Interviewer: The site we are discussing is a helical surface that mixes greasy side chains with charged ones of both signs. A binder has to cover the greasy part without burying a charge or leaving a polar group unpaired. Which protein is it, and what is the starting binder?

Designer: The target is S-adenosylmethionine tRNA ribosyltransferase from Actinomycetes, possibly one domain of it. The binder is a nanobody, and both chains are numbered sequentially from their first residue.
Target sequence: MDRMEEMDRQLGLRLEKAIMSLLERRADTASICPSDAARAVYEGDDDGWRALMEPARRAAWRLVNDGEVEVTQGGRPVVETETRGPVRIRRARR
Starting nanobody: EVQLVESGGGLVRAGGSLRLSCAASLRTLSSITSIVGWFRQDPGKEREFVAAISLAVGLTSYPDSVKGRFTISKDNARNAVYLQMNNLKPEDTAVYYCAVDLNYFRRGNEFDYWGQGTQVTVSS

Backbone model:
């Protein structure tokens, strides 16, 4: 149903906002994990935030496409099609 | 493997308010992928979507017909979901059902369990 598509879009936007808010509260060179965003939006005390990991990664890549952040591995920017394994998110450099 | 019981329905004059409750038993609704919805149905008509809430993140969705008048909310501690209905109109008259989709992010968009319904009647 189209109502579920709307909830998916709203989830994505909320995760994007969480990513940017977490980065704003940290040092300018700091990075976060997608799990930090998943936990920030999740309303529960268990490990259910894990279901939000894939949406959080997609939100990070959308922010890369908008020029707001970089996704890194080992401190180096990476591209979505070449990326496997854990990543970090940081503000885009100038 | 979850039971849903609606309550709070009744007769109210147009412009009035009602609060519906959907209490779950046998299983906790706070599953990571659960969506709870409210639906309504007049005799002889198809069931109409009224409201939904994502239990994991608290996101809500409403059709235009009720937006601004109805508010869905959750209380995970009580294993319950509520529908606050304000500024009720005669066209809101229906049997209201709550339903749950336990695996929204994995299985898609069908609701697995349904309550028995509670009647809401709005008179002029």
């Amino acid at each position: 149903m189209d109502r579920m598509e709307e909830m998916d879009r709203q989830l994505g936007l909320r995760l994007e906002k969480a990513i940017m808010s977490l980065l704003e509260r940290r040092a300018d060179t700091a990075s976060i994990c997608p799990s930090d965003a998943a936990r920030a939006v999740y309303e529960g005390d268990d490990d259910g935030w894990r279901a939000l990991m894939e949406p959080a990664r997609r939100a990070a890549w959308r922010l890369v496409n908008d020029g707001e952040v970089e996704v890194t591995q080992g401190g180096r920017p990476v591209v979505e099609t070449e990326t496997r394994g854990p990543v970090r998110i940081r503000r885009a450099r100038r | 493997e979850v039971q849903l019981v609606e309550s709070g329905g009744g007769l109210v004059r147009a412009g009035g308010s009602l609060r519906l409750s959907c209490a779950a038993s046998l299983r906790t609704l706070s599953s990571i992928t659960s969506i709870v919805g409210w639906f309504r149905q007049d005799p002889g008509k198809e069931r109409e979507f009224v409201a939904a809430i994502s239990l994991a993140v608290g996101l809500t969705s409403y059709p235009d017909s009720v937006k601004g008048r109805f508010t869905i909310s959750k209380d995970n501690a009580r294993n319950a979901v509520y529908l606050q209905m304000n500024n009720l109109k005669p066209e809101d008259t229906a049997v209201y059902y709550c339903a749950v989709d336990l695996n929204y992010f994995r299985r898609g968009n069908e609701f697995d369990y349904w309550g028995q319904g509670t009647q809401v009647t709005v008179s002029s």

Interviewer: What lies where, and how are the effects known?

Designer: The target offers M4, M7, L11, V41, A51 and L52 as greasy ground, with R3, R14, D8 and E43 as charged neighbours. The nanobody covers them mostly with its three CDR loops. Every structure and effect here is computed, by comparing a structure prediction model's interface scores between designs; nothing was measured.

Interviewer: Start with a double variant, L59K plus Y104F. In the parent, L59 in CDR2 lies against the target's Q10, L11 and R14, while Y104 in CDR3 hydrogen-bonds to D8 and to the backbone of M4. Does the pair weaken or strengthen binding to the target?

Designer: It weakens it, by prediction, so the parent stays. The model gives neither new side chain a trustworthy placement. K59 would bring positive charge towards R14, a likely problem, but the pair doesn't separate its effect from that of F104.

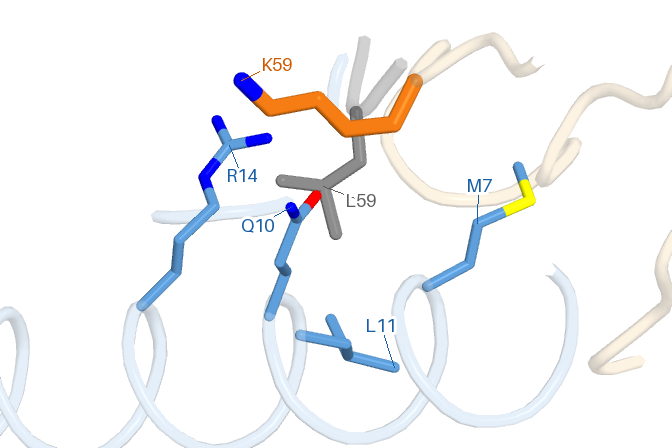
L59K in close-up, with the old side chain gray, the new one orange and the target's M7, Q10, L11 and R14 blue. Here and below, any dashes link polar atoms that lie close in one sampled model; only those that persist from model to model count as bonds in the text.

Interviewer: Next is N109D in CDR3. N109 makes only marginal contact with the target's M1 and M4. Can N109D be regarded as beneficial for engagement of the target?

Designer: No, it is predicted to be inconsequential, and the parent is kept. D109 rests against the target's R3 but also sits near D2, which has the same negative charge. Attraction and repulsion may roughly cancel. The binder's F111 also loses its contact with M4.

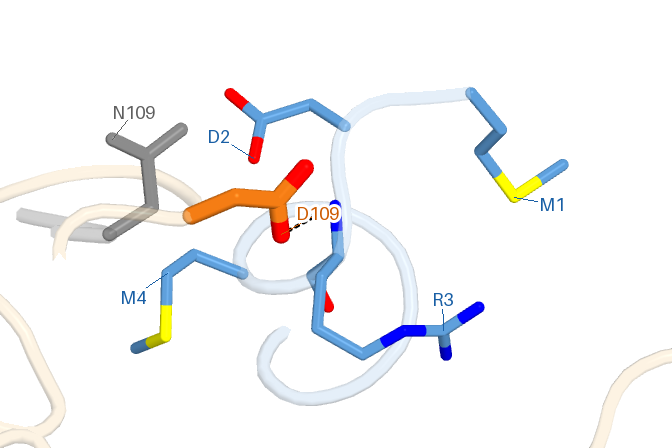
N109D in close-up, the old binder laid onto the new pose, with the target's M1, D2, R3 and M4.

Interviewer: Consider A52V in CDR2, where A52 just grazes the target's M7. Does the affinity of this binder for the target improve?

Designer: No, the predicted affinity is steady, and the parent is unchanged. V52 has no reliable modelled position, so the contacts can't say why the extra bulk neither helps nor hurts.

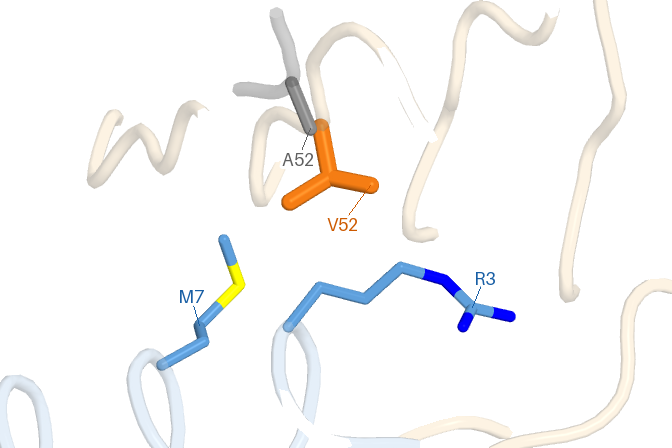
A52V in close-up, with the target's R3 and M7.

Interviewer: Back to position 59, this time with L59Y alone. L59 still covers Q10, L11 and R14 on the target. Is this substitution beneficial for engagement?

Designer: No, it is predicted to be detrimental, and the parent stands. Y59 can't be placed with confidence. My inference is that a larger, partly polar aromatic suits this spot less well than leucine.

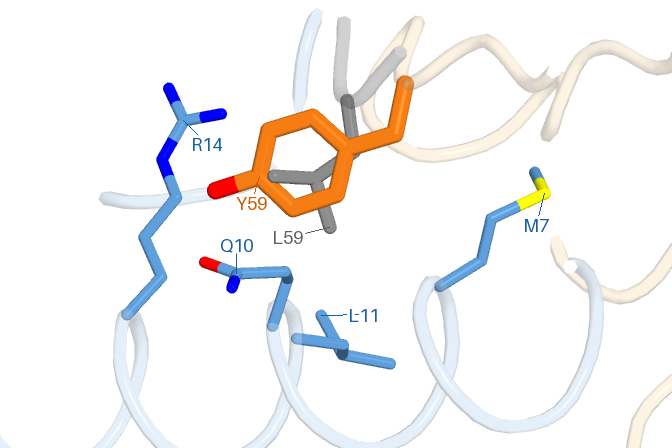
L59Y in close-up, with the target's M7, Q10, L11 and R14.

Interviewer: Now a triple variant: A56Y, V57W and Y104E. A56 touches the target's Y42 and pairs backbone to backbone with E43. V57 covers L11 and V41, and its backbone hydrogen-bonds to R14. Y104 bonds to D8 and the M4 backbone. Weaker or stronger?

Designer: Weaker, by prediction, so the parent remains. None of the three new side chains is placed reliably. E104 would put a negative charge near the target's D8, which probably doesn't help, but the blame can't be divided among the three.

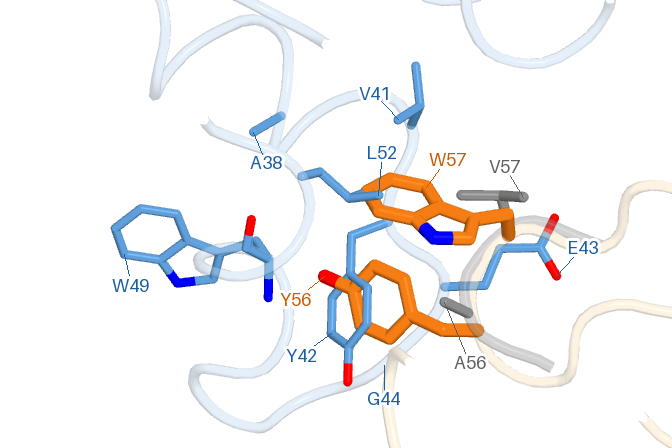
V57W and A56Y in close-up, the variant laid onto the earlier design's pose, with the target's A38, V41, Y42, E43, G44, W49 and L52.

Interviewer: F105E changes a CDR3 phenylalanine that lies on the target's L11 and L52. I'd be much obliged if you could tell me whether it improves the affinity of this binder.

Designer: It doesn't; predicted affinity is steady, and the parent is retained. E105 keeps no lasting contact with the target. Losing a greasy contact would normally cost something, and the contacts don't show what makes up for it.

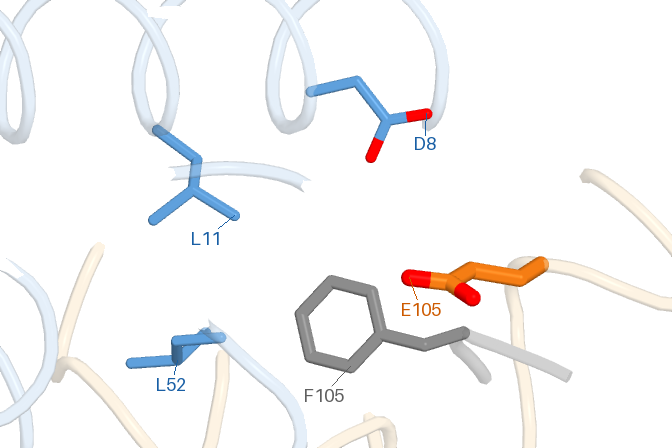
F105E in close-up, with the target's D8, L11 and L52.

Interviewer: What about I35W in CDR1? I35 sits against the target's M7. Can the substitution be called beneficial?

Designer: No, it is predicted to be inconsequential, and the parent carries on. W35 has no dependable placement, so there is no contact-based reason to offer.

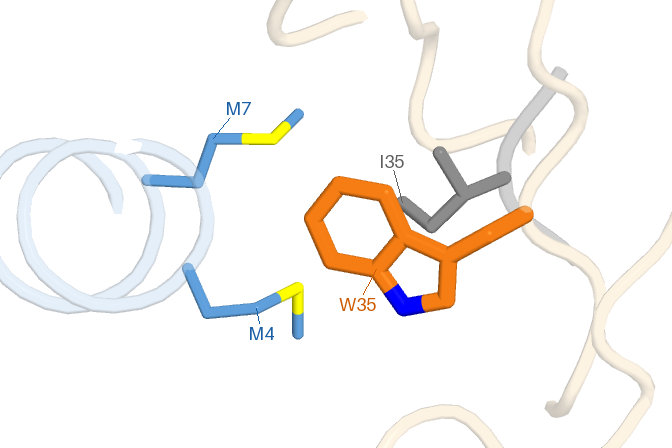
I35W in close-up, with the target's M4 and M7.

Interviewer: Position 59 again, with L59I. The parent's leucine covers Q10, L11 and R14. Does isoleucine weaken or strengthen binding to the target?

Designer: It strengthens it, by prediction, and L59I joins the parent. I59 touches the target's M7, Q10 and L11, and the backbone of T60 gains a hydrogen bond to Q10, though F111 loses M4. Isoleucine is about leucine's size and just as greasy, so it probably keeps the fit without adding charge or bulk.

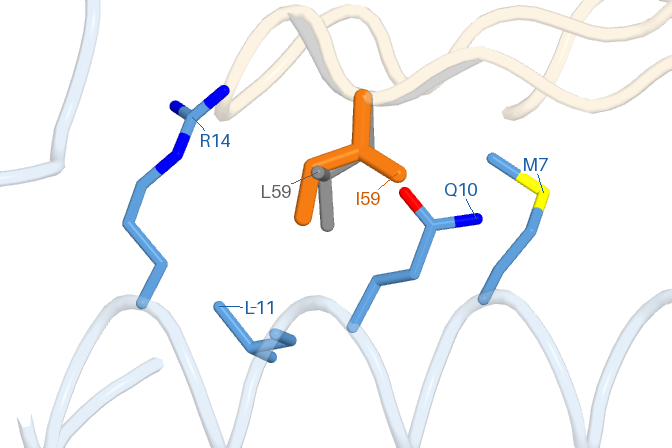
L59I in close-up, with the target's M7, Q10, L11 and R14.

Interviewer: On that parent, take S31V with V57M. S31 in CDR1 only skims the target's Y42 and D46. V57 covers L11, V41 and L52, with its backbone bonded to R14. Does affinity improve?

Designer: No, predicted affinity drops, and by a large margin, so the parent is kept. Neither new side chain is placed with confidence. Methionine is longer and more flexible than valine and may fit the V57 site poorly, but S31V could share the blame.

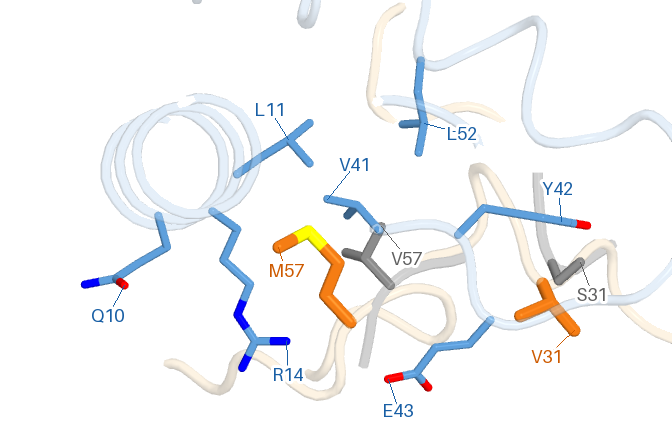
V57M and S31V in close-up, with the target's Q10, L11, R14, V41, Y42, E43 and L52.

Interviewer: I32G strips a CDR1 side chain that lies on the target's G48. Is it beneficial for engagement?

Designer: Yes, it is predicted to be beneficial, and I32G enters the parent. G32 makes only light contact with Y42, G48 and A51. Elsewhere, the binder's N76 side chain gains a hydrogen bond to the E43 backbone, and F111 meets M4. Those gains may outweigh the lost isoleucine contact.

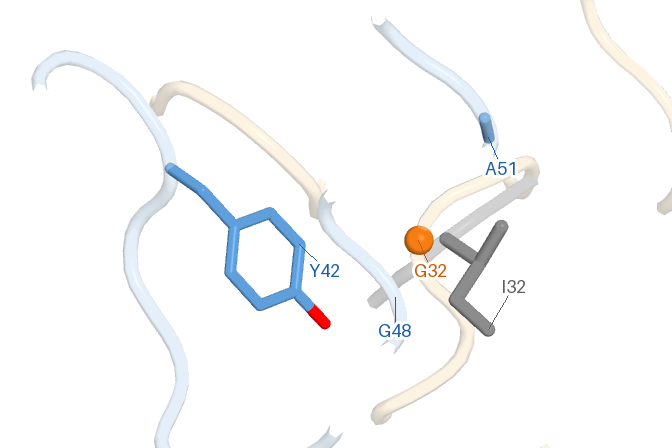
I32G in close-up, with the target's Y42, G48 and A51.

Interviewer: Then G32L, L55F and S61N together. G32 has those light contacts, L55 brushes the target's E43, and S61 touches M7. Weaker or stronger?

Designer: Weaker, by prediction, and the parent stays. L32 and F55 hold no steady contact with the target, while N61 still touches M7. T33 gains A51 and A52 gains M7, but N76 loses its bond to E43. That loss may matter; the three substitutions can't be told apart.

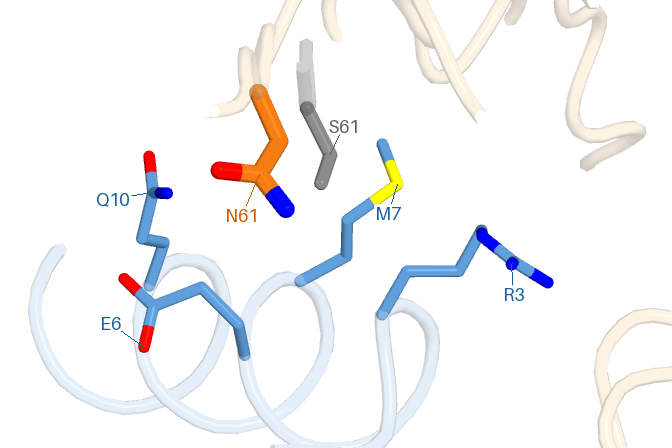
S61N in close-up, with the target's R3, E6, M7 and Q10.

Interviewer: A52F puts a large aromatic where A52 barely reaches the target's M7. I'd be glad to know whether it improves affinity.

Designer: It doesn't; predicted affinity drops, and the parent is unchanged. F52 does cover the target's R3, M4 and M7, but the binder's F39 loses R3. The added bulk probably disturbs its surroundings, so more contact at one residue isn't a better interface.

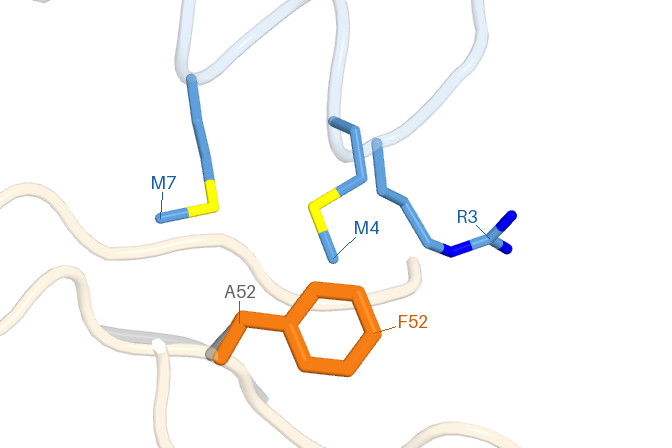
A52F in close-up, with the target's R3, M4 and M7.

Interviewer: Another triple: G32N, G58A and F105M. G32 lightly meets Y42, G48 and A51, G58 grazes E43, and F105 covers L11, A51, L52 and P55. Can the set be regarded as beneficial?

Designer: No, it is predicted to be inconsequential, so the parent holds. N32 rests on the target's G48, A58 still grazes E43, and M105 touches L11, A51 and L52 only lightly. N76 again loses its bond to E43. Gains and losses may offset each other, but the set doesn't show how.

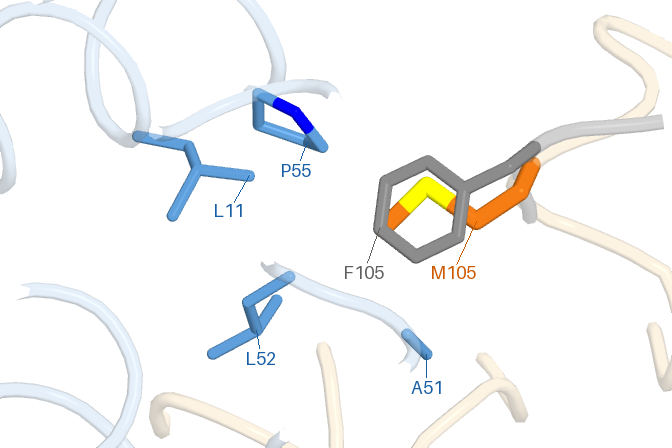
F105M in close-up, with the target's L11, A51, L52 and P55.

Interviewer: V57H stands alone. V57 covers the target's L11, V41 and L52, and its backbone bonds to R14. Does histidine strengthen binding?

Designer: No, it weakens it, by prediction, and the parent is retained. H57 keeps L11 and the backbone bond to R14 but loses V41 and L52. A polar ring is probably a poorer match for those greasy neighbours.

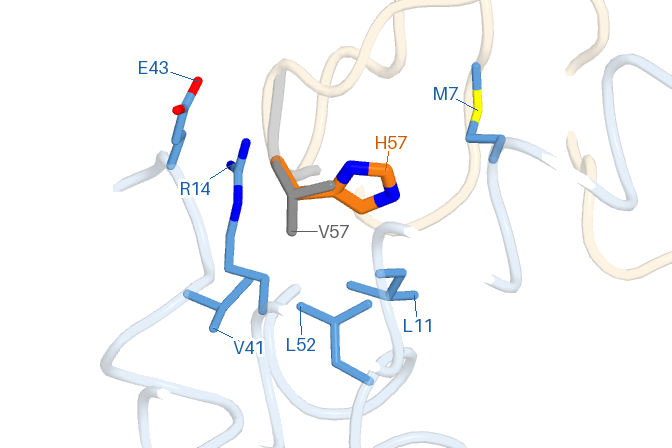
V57H in close-up, with the target's M7, L11, R14, V41, E43 and L52.

Interviewer: Next come V36M, Y104F and R107G. In this parent, Y104 hydrogen-bonds to D8, both side chain and backbone. V36 and R107 have no steady contact with the target. Does affinity improve?

Designer: Yes, predicted affinity improves by a large margin, and all three enter the parent. F104 gives up the hydrogen bonds and lies against M4, M7 and D8. A52 gains M7, the N109 backbone bonds to R3, and F111 trades M4 for R3, while I35 loses M4. A purely greasy ring probably suits the two methionines, but the credit belongs to the set.

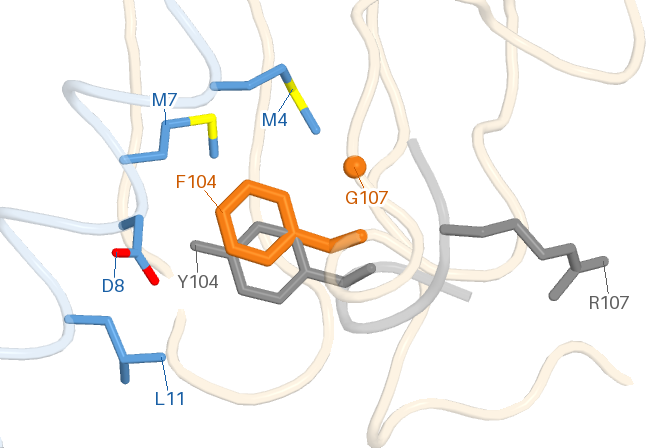
Y104F and R107G in close-up, with the target's M4, M7, D8 and L11.

Interviewer: T60V is a CDR2 substitution at a residue whose backbone hydrogen-bonds to the target's Q10. Is it beneficial?

Designer: No, it is predicted to be inconsequential, and the parent stays. V60 keeps the same bond, which is reasonable because the backbone makes it, not the side chain.

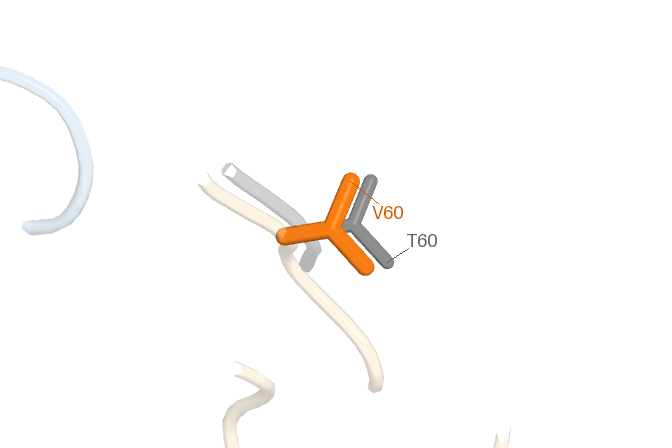
T60V in close-up, with no target residue near enough to be drawn.

Interviewer: And S30N with S54L? S30 has no steady contact with the target, and S54 only just reaches M7. Weaker or stronger?

Designer: Stronger, by prediction, and both enter the parent. N30 lightly meets the target's G48, and L54 lightly meets M7 and L11. A56 gains L52, though T60 loses its bond to Q10. Leucine's greasy side chain probably suits M7 and L11 better than serine's, but the pair isn't separated.

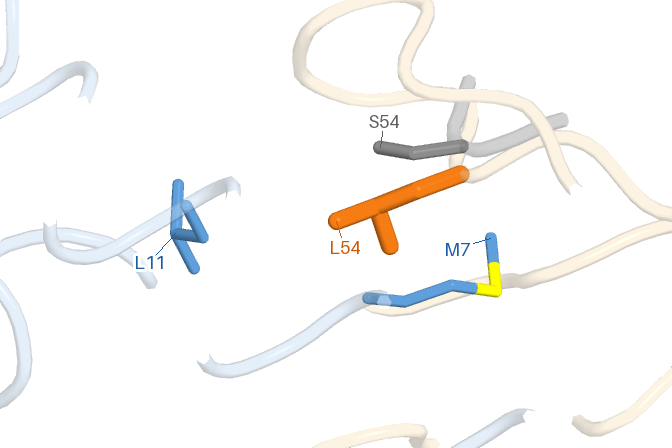
S54L in close-up, with the target's M7 and L11.

Interviewer: Which design is best overall?

Designer: This last parent, predicted to be far better than the start. It carries S30N, I32G, V36M, S54L, L59I, Y104F and R107G.
Final nanobody: EVQLVESGGGLVRAGGSLRLSCAASLRTLNSGTSIMGWFRQDPGKEREFVAAILLAVGITSYPDSVKGRFTISKDNARNAVYLQMNNLKPEDTAVYYCAVDLNFFRGGNEFDYWGQGTQVTVSS

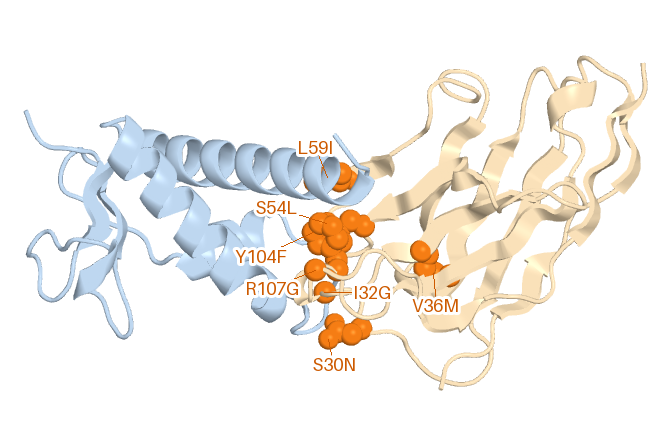
The whole final complex, with the target pale blue, the binder pale orange and the side chains that differ from the start as orange spheres.

Interviewer: So what does this target want from a binder?

Designer: The predictions favor a compact, greasy CDR2. Position 59 wants a mid-sized aliphatic: isoleucine beats leucine, tyrosine does worse, and lysine does worse in a pair. Position 57 wants valine: histidine alone is worse, and so are the sets containing tryptophan or methionine. Position 52 accepts alanine or valine but not phenylalanine. Leucine at 54 looks promising, though it is untested without S30N.

Interviewer: And the other loops?

Designer: At 32, small is favored: glycine beats isoleucine, and a set containing leucine does worse. At 104, phenylalanine appears in both a losing pair and the most improved set, so its value depends on context or partners; glutamate, near D8, appears only in a losing set. Position 105 lies on greasy ground yet tolerates glutamate, so contact alone doesn't prove importance. Around the edge, K74 forms a salt bridge with E43, N76 bonds to the E43 backbone, and the backbones of A56 and V57 bond to E43 and R14. Those are worth preserving. What the predictions warn against is bulk at 52 or 59 and a polar ring at 57; charge facing like charge is a sensible further caution, though no variant isolates its cost.